# Reviewing a minibinder for an Alienimonas acyl carrier protein

A serine flanked by an aspartate and a leucine is the landmark of this site on the acyl carrier protein from Alienimonas. In this family, the serine of that motif normally carries the phosphopantetheine arm. Hydrophobic side chains and several acidic ones lie around it.

Target sequence: MTASQASPDAAHPAPAIRAFVHEQFPLAAQRDLSDDDSLLDSGAVDSLGILDLVGFLESRFEIQIADEDVVGEHFDSVAAMAEFVESKRAGI

Starting design, a minibinder of 64 residues: MSARRELRRRLREQLRRAARAARRSGRDSRFLFRLFADMLRYAEEMGDYELAEEIKREYEEAVR

Co-folded model of the target and the binder:
Amino acid sequence: MTASQASPDAAHPAPAIRAFVHEQFPLAAQRDLSDDDSLLDSGAVDSLGILDLVGFLESRFEIQIADEDVVGEHFDSVAAMAEFVESKRAGI
Amino acid sequence: MSARRELRRRLREQLRRAARAARRSGRDSRFLFRLFADMLRYAEEMGDYELAEEIKREYEEAVR
């Protein structure tokens, strides 16, 4: 009988980011975009929406995002943003 | 009136961020190109052609 694998990562960022994207950008929910789908290429998020996402991530996860971090590697999808947030939290 | 001013303010903030990212990365990316193209579309739709030219210049400098 084991209770290992308990959730030290219970505050995983992807669900919170997805919920915000669905609430803030209804086309993402209507188009049933996966966490790996490009938000800009799909048209669900526009250039001003990327600014809103930066503000959300900084506030919700208490991280600082440099201007140079706003690249596709980090912001193109929900999954990319979740990985980016994890790296910021782990690499303090 | 104030809605248009707020949109212009938000576009200038996003341009600042995108221009710094583009200059520091040095690599053209599909993401940055899409971001600049979308900002340019907003500026042209508002009729702010001074801002539109600024957006074009910043992108051209970033890809040189």
């Amino acid at each position: 009988m084991t209770a290992s694998q308990a959730s030290p990562d219970a505050a995983h960022p992807a669900p919170a980011i997805r919920a915000f994207v669905h609430e803030q950008f209804p086309l993402a929910a209507q188009r049933d975009l996966s966490d790996d789908d490009s938000l800009l290429d799909s048209g669900a998020v526009d250039s001003l929406g990327i600014l809103d996402l930066v503000g959300f991530l900084e506030s919700r996860f208490e991280i600082q995002i440099a201007d140079e971090d706003v690249v596709g590697e980090h912001f193109d999808s929900v999954a990319a943003m979740a990985e980016f947030v994890e790296s910021k939290r782990a690499g303090i | 009136m104030s809605a248009r001013r707020e949109l212009r303010r938000r576009l200038r903030e996003q341009l600042r961020r995108a221009a710094r990212a583009a200059r520091r990365s040095g690599r053209d990316s599909r993401f940055l190109f899409r971001l600049f193209a979308d900002m340019l579309r907003y500026a042209e739709e508002m009729g702010d052609y001074e801002l539109a030219e600024e957006i074009k210049r910043e992108y051209e400098e970033a890809v040189r």

All structures and outcomes here are computed predictions, and none comes from an assay. Target residues are always labelled as such, and all others belong to the binder, whose first two helices meet the surface around target Ser47. Each variant is made from, and compared with, the best design so far, called the parent.

## R10E

The thing to know about R10E is that it weakens the predicted interaction. Arg10, in helix 1, rests against target Leu48 and forms a salt bridge with target Asp52. Glutamate probably turns that attraction into repulsion, and the variant has no reliable pose. The parent stays.

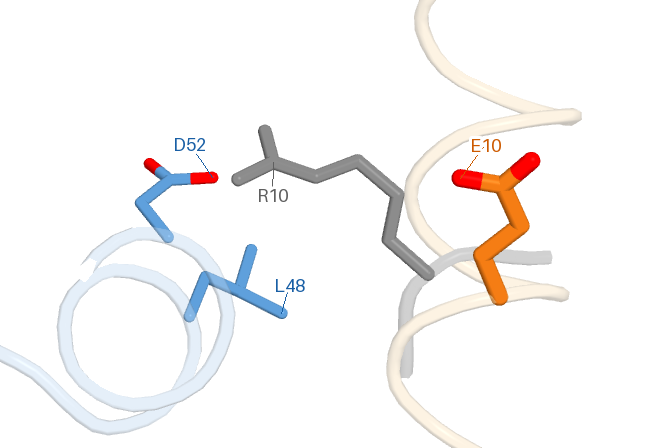
R10E laid onto the parent's pose, with the old side chain gray, the new one orange and target Leu48 and Asp52 blue. Throughout, dashed lines are the polar contacts of just the one model drawn; the text counts only contacts that most of the models share.

## R20T + R24S

Benchmarked against the parent, R20T + R24S ranks higher for predicted binding. These helix 1 arginines form salt bridges with target Asp67 and Glu68, respectively. Thr20 sits against both acids, while Ser24 only grazes target Glu68. The long, flexible side chains may cost more to immobilize than their bridges repay. Both edits carry forward.

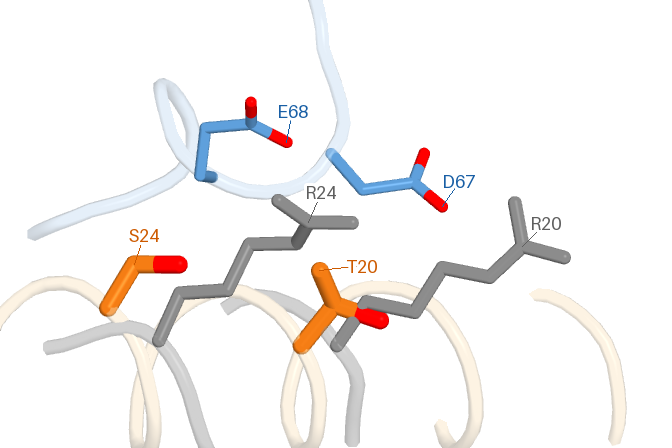
R20T + R24S beside target Asp67 and Glu68.

## L11I + R27Q + Y42N

With L11I + R27Q + Y42N in place, the target is predicted to be engaged less well. Ile11 loosens helix 1's contact with target Leu48, and loop position 27 stays peripheral. In helix 2, Asn42 gives up the tyrosine's packing and its hydrogen bond to target Asp46. Any of these losses could matter, and the edits are dropped.

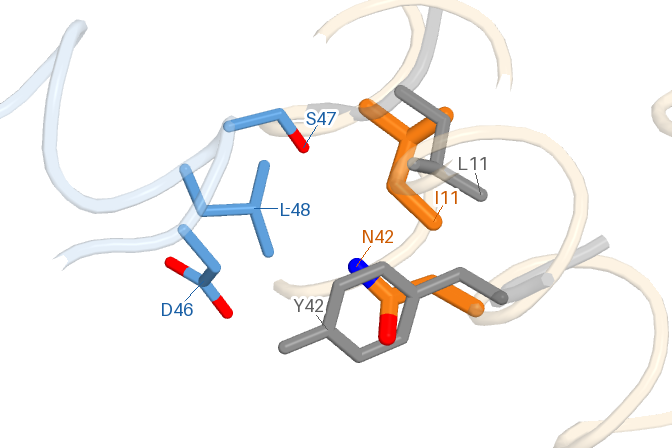
Y42N and L11I with target Asp46, Ser47 and Leu48.

## A21Q + R27L + F31L + D38G

A21Q + R27L + F31L + D38G greatly weakens predicted binding, leaving no dependable pose. In helix 2, Phe31 nestles among target Leu40, Ile50, Val71, Gly72, Phe75 and Asp76, a space leucine may underfill. Glycine removes Asp38's hydrogen bond to the backbone of target Ser47 and may loosen the helix. No single edit can be blamed, and none is kept.

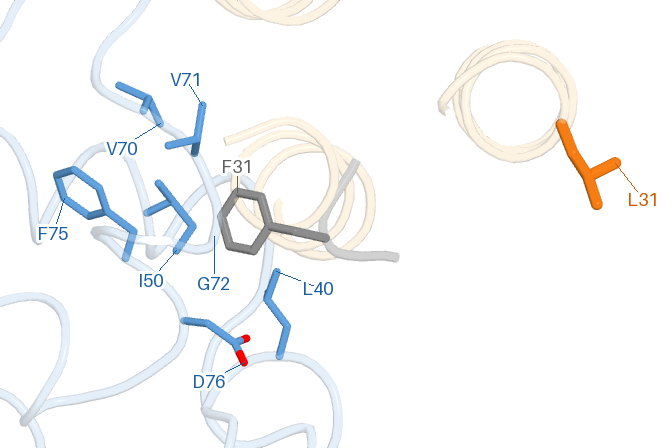
F31L laid onto the parent's pose, among target residues including Leu40, Ile50, Val71 and Phe75.

## A21L + Y42V

A21L + Y42V is worth a look, because it severely impairs predicted binding. Ala21, in helix 1, lies against target Glu68, where leucine may be too bulky. Valine cannot reproduce Tyr42's hydrogen bond to target Asp46. No trustworthy pose emerges to check either idea, and the parent stands.

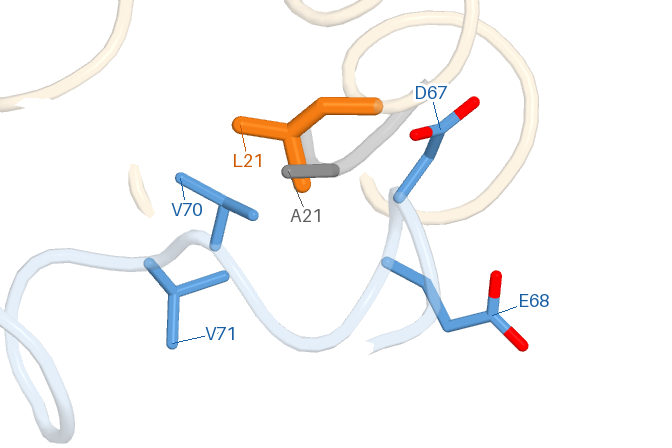
A21L near target Asp67, Glu68, Val70 and Val71.

## L7G + D28M + D38P

The thing to know about L7G + D28M + D38P is that it sharply weakens the modelled interaction and leaves the pose uncertain. In the parent, loop residue Asp28 hydrogen-bonds to the backbone of target Gly72 and Glu73, and Asp38 to that of target Ser47. Neither replacement side chain can do this, and glycine and proline may also destabilize the helices. The variant is discarded.

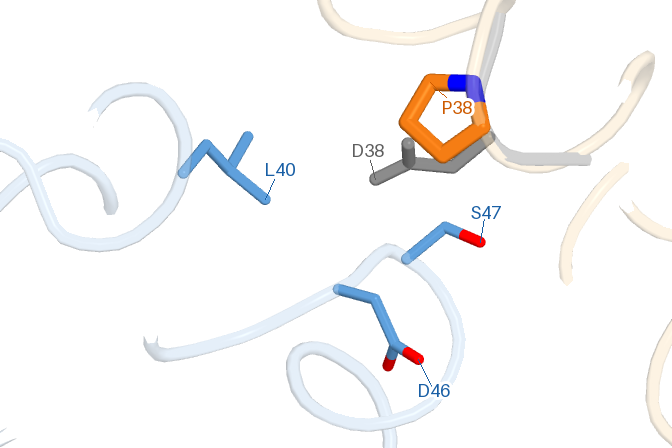
D38P laid onto the parent's pose, with target Leu40, Asp46 and Ser47.

## Q14L

Q14L greatly strengthens predicted binding. Gln14, in helix 1, touches target Ser47 and Leu51 and hydrogen-bonds to the serine's backbone. Leucine gives up that bond but also reaches target Leu48, suggesting that this leucine-rich patch prefers a nonpolar partner. Nearby, Arg17 gains contact with target Val70 and a hydrogen bond to the backbone of target Ile65. This variant becomes the parent.

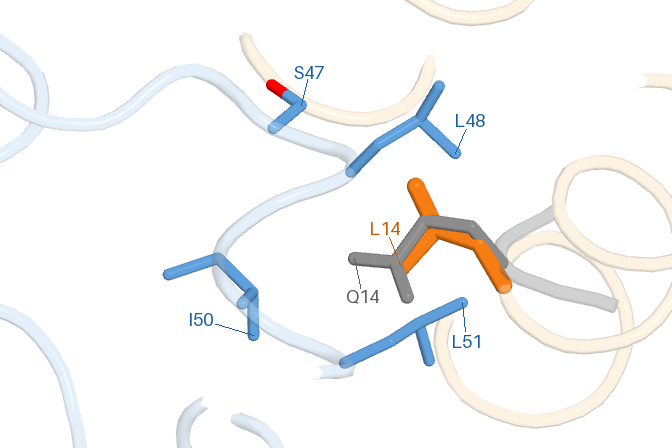
Q14L with target Ser47, Leu48, Ile50 and Leu51.

## D38S

Set against the parent, D38S ranks lower for computed binding. Serine keeps a hydrogen bond to target Ser47 and adds one to its backbone, so the local contacts do not explain the decline. Elsewhere, Leu14 loses target Leu48 and Arg16 loses packing against target Asp67, hinting at a shifted pose. The parent is retained.

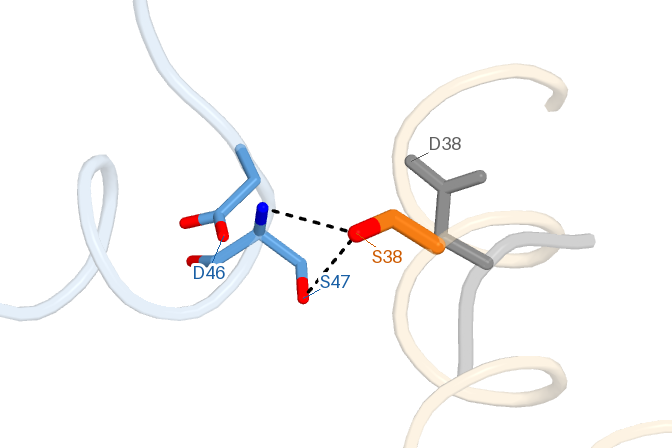
D38S beside target Asp46 and Ser47.

## L35H

With L35H in place, modelled engagement is far poorer. Leu35, in helix 2, touches target Ser47. Histidine adds a hydrogen bond there and reaches target Ile50, but Leu14 loses target Leu51. A polar ring plausibly disturbs the hydrophobic packing more than its bond helps. Leucine stays.

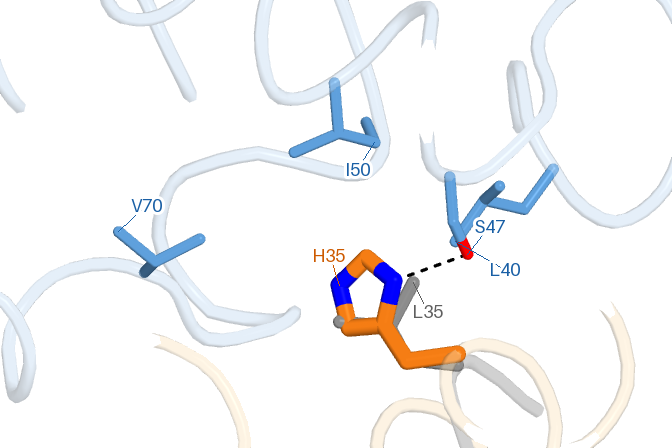
L35H with target Leu40, Ser47, Ile50 and Val70.

## R17K + S29D + R30H

R17K + S29D + R30H strengthens predicted binding. Lys17 keeps the salt bridge to target Asp67, loses the backbone bond to target Ile65 and gains contact with target Leu51. In the loop, Asp29 hydrogen-bonds to the backbone of target Gly72, whereas serine has no lasting contact. His30 swaps a salt bridge with target Asp41 for a hydrogen bond. The credit cannot be apportioned, and all three carry forward.

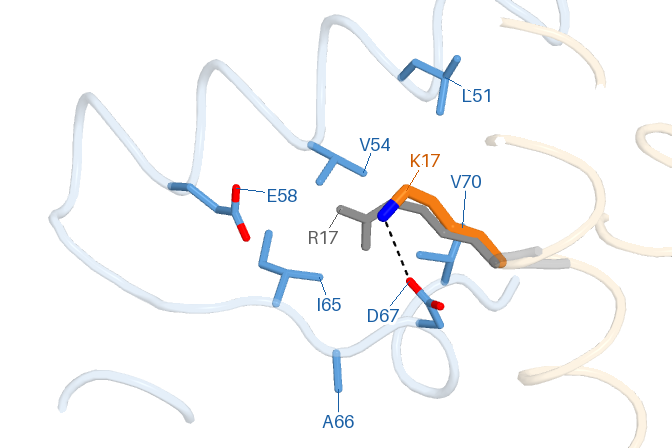
R17K among target residues including Leu51, Ile65, Asp67 and Val70.

## R10Y + L11E + E13D

R10Y + L11E + E13D merits attention because it badly impairs computed binding, with no reliable pose. Tyrosine removes the salt bridge to target Asp52, Glu11 brings charge toward target Leu48, and Asp13 shortens a side chain that meets target Leu51. Each could contribute, and none is adopted.

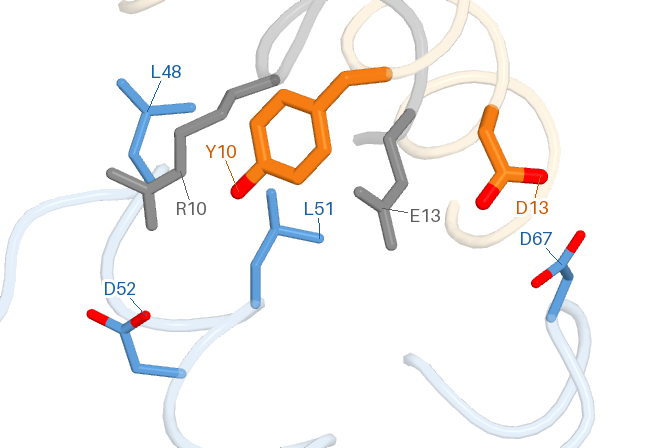
R10Y and E13D laid onto the parent's pose, with target Leu48, Leu51, Asp52 and Asp67.

## R16L + A21M + S24N

The thing to know about R16L + A21M + S24N is that it greatly weakens the predicted interaction. Positions 16 and 24 make little contact before or after. Met21 meets target Val70 and Val71 instead of Glu68, and Asp29 loses its bond to target Gly72. Bulk at position 21 may lever this end of the interface out of place. The parent stays.

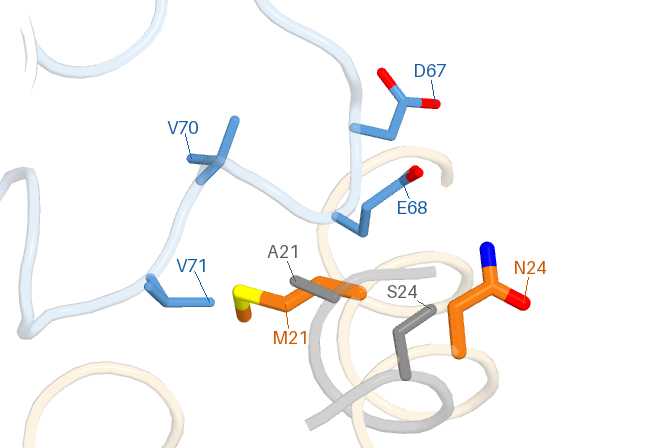
A21M and S24N near target Asp67, Glu68, Val70 and Val71.

## D38S + R41E + Y42N

Compared with the parent, D38S + R41E + Y42N ranks higher for predicted binding. Ser38 hydrogen-bonds to the backbone of target Ser47. Asn42 gives up the tyrosine's contact with target Leu48 but bonds to both target Asp46 and Ser47, and Met39 now touches that serine. Position 41 has no steady contact either way.

D38S fares worse alone, as does Y42N in its earlier combination, so the two may depend on each other, on Glu41 or on the changed parent. All three edits are kept.

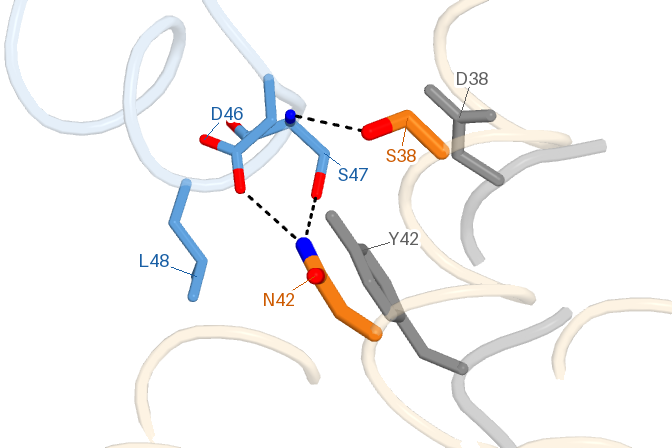
Y42N and D38S with target Asp46, Ser47 and Leu48.

## R10T + L35Y + S38R

With R10T + L35Y + S38R in place, predicted engagement is far worse and no credible pose is found. Threonine cannot form a salt bridge with target Asp52. Tyrosine may overfill Leu35's place against target Leu40, Ser47 and Ile50, and Arg38 may crowd the same serine. The edits are dropped.

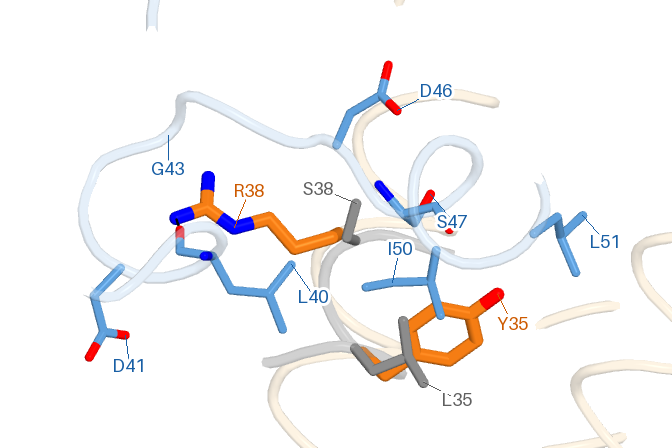
L35Y and S38R among target residues including Leu40, Asp46, Ser47 and Ile50.

## R16M

R16M leaves predicted binding about unchanged. Either side chain merely brushes target Asp67 from helix 1, so the charge seems to matter little here. The parent keeps arginine.

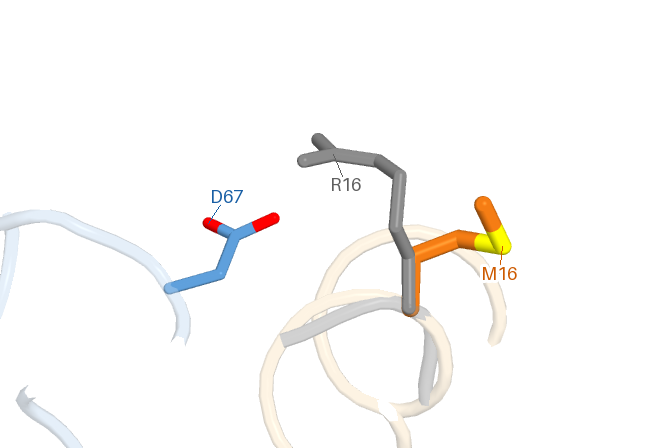
R16M beside target Asp67.

## L11Y + A21H + L32K

L11Y + A21H + L32K is worth a look, because it severely impairs modelled binding. Tyr11 gains a hydrogen bond to target Ser47, but His21 meets target Val71 instead of Glu68, and Lys32 loses the leucine's faint contact with target Val70 and Val71. Asp29 again loses its bond to target Gly72, consistent with crowding at position 21. Nothing carries forward.

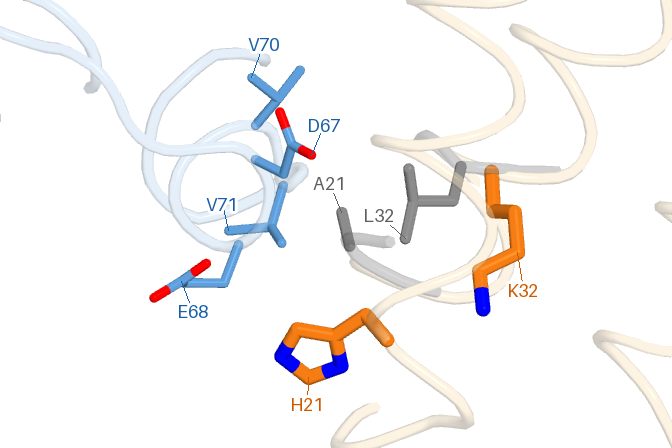
A21H and L32K near target Asp67, Glu68, Val70 and Val71.

## L14F

The thing to know about L14F is that it sharply weakens the computed interaction. Phenylalanine keeps target Ser47 and Leu51 and extends to target Ile50 and Val70, but Glu13 and Lys17 both lose target Leu51. The ring probably gains its reach by displacing its neighbors. Leucine stays.

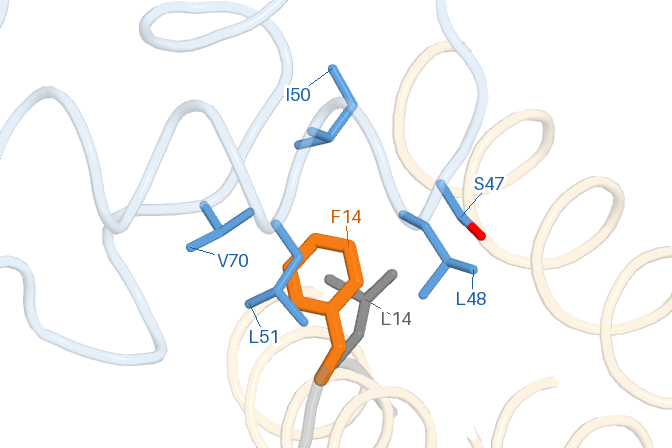
L14F with target Ser47, Leu48, Ile50, Leu51 and Val70.

## R12K

Benchmarked against the parent, R12K ranks about equally for predicted binding. The swap preserves charge at a helix 1 position where neither residue holds a target contact. The parent is unchanged.

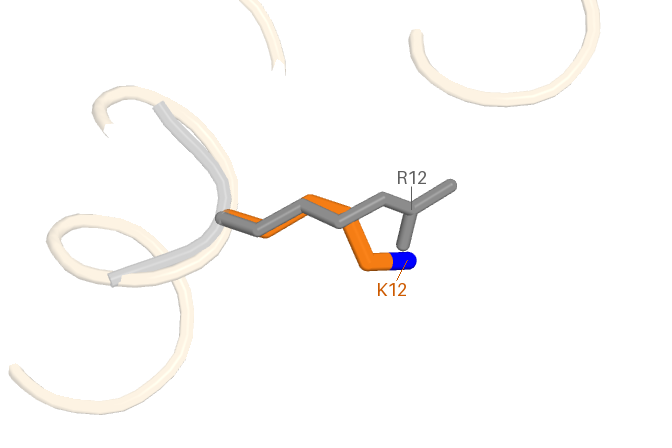
R12K, with no target residue close enough to draw.

## L7I + R12K + E13I + M46I

With L7I + R12K + E13I + M46I in place, the target is predicted to be engaged better. Ile7 settles against target Leu48, which leucine only skims, and Ile13 replaces a charged neighbor of target Leu51 with a nonpolar one. Positions 12 and 46 stay off the interface, and R12K alone is neutral. Better coverage of the target leucines is a plausible cause, though an indirect effect of M46I is possible. All four edits are kept.

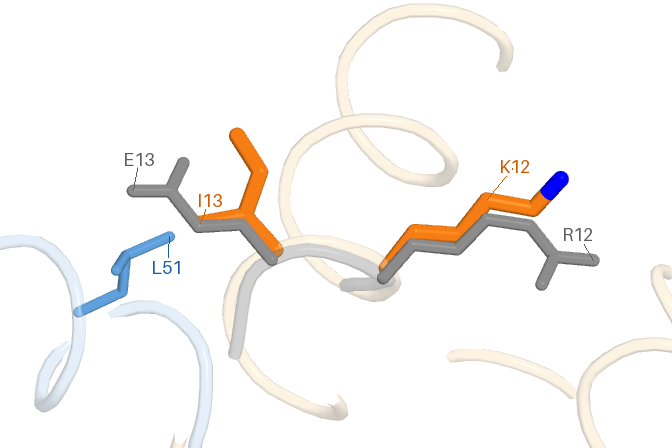
E13I and R12K, with target Leu51.

## The resulting design

This variant is the best overall, with predicted binding far better than the start and a confidently modelled interface.

Its sequence: MSARREIRRRLKILLRKAATAARSSGRDDHFLFRLFASMLENAEEIGDYELAEEIKREYEEAVR

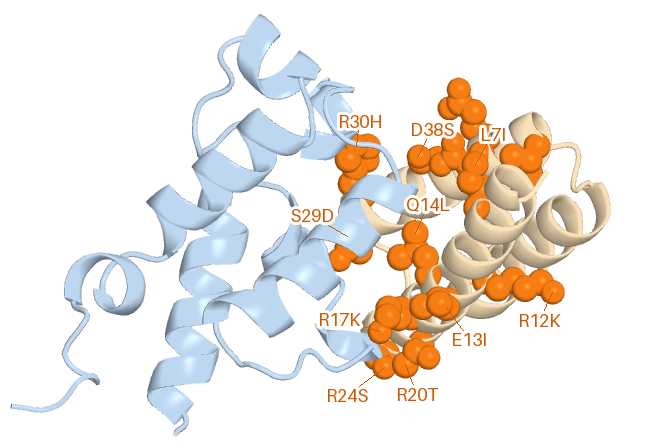
The whole final complex, with the target pale blue, the binder pale orange and side chains that differ from the start as orange spheres.

## What this target wants

The predictions favor aliphatic side chains over target Leu48 and Leu51, supplied by Ile7, Leu11, Ile13 and Leu14. The evidence is clearest at position 14, where leucine far outranks both glutamine and phenylalanine. At the edges, Arg10 and Lys17 pair with target Asp52 and Asp67, and small residues are favored at positions 20, 21 and 24.

In helix 2, the models favor aromatic Phe31 and aliphatic Leu35 against target Leu40 and Ile50, with Ser38 and Asn42 together offering short polar side chains to target Ser47. His30 and Arg34 meet target Asp41, and Asp29 ties the loop to target Gly72.

The predictions argue against an acid at position 10, phenylalanine at 14 and histidine at 35. On the less direct evidence of combined edits, they also discourage enlarging Ala21, shrinking Phe31 and putting glycine or proline into the contact helices.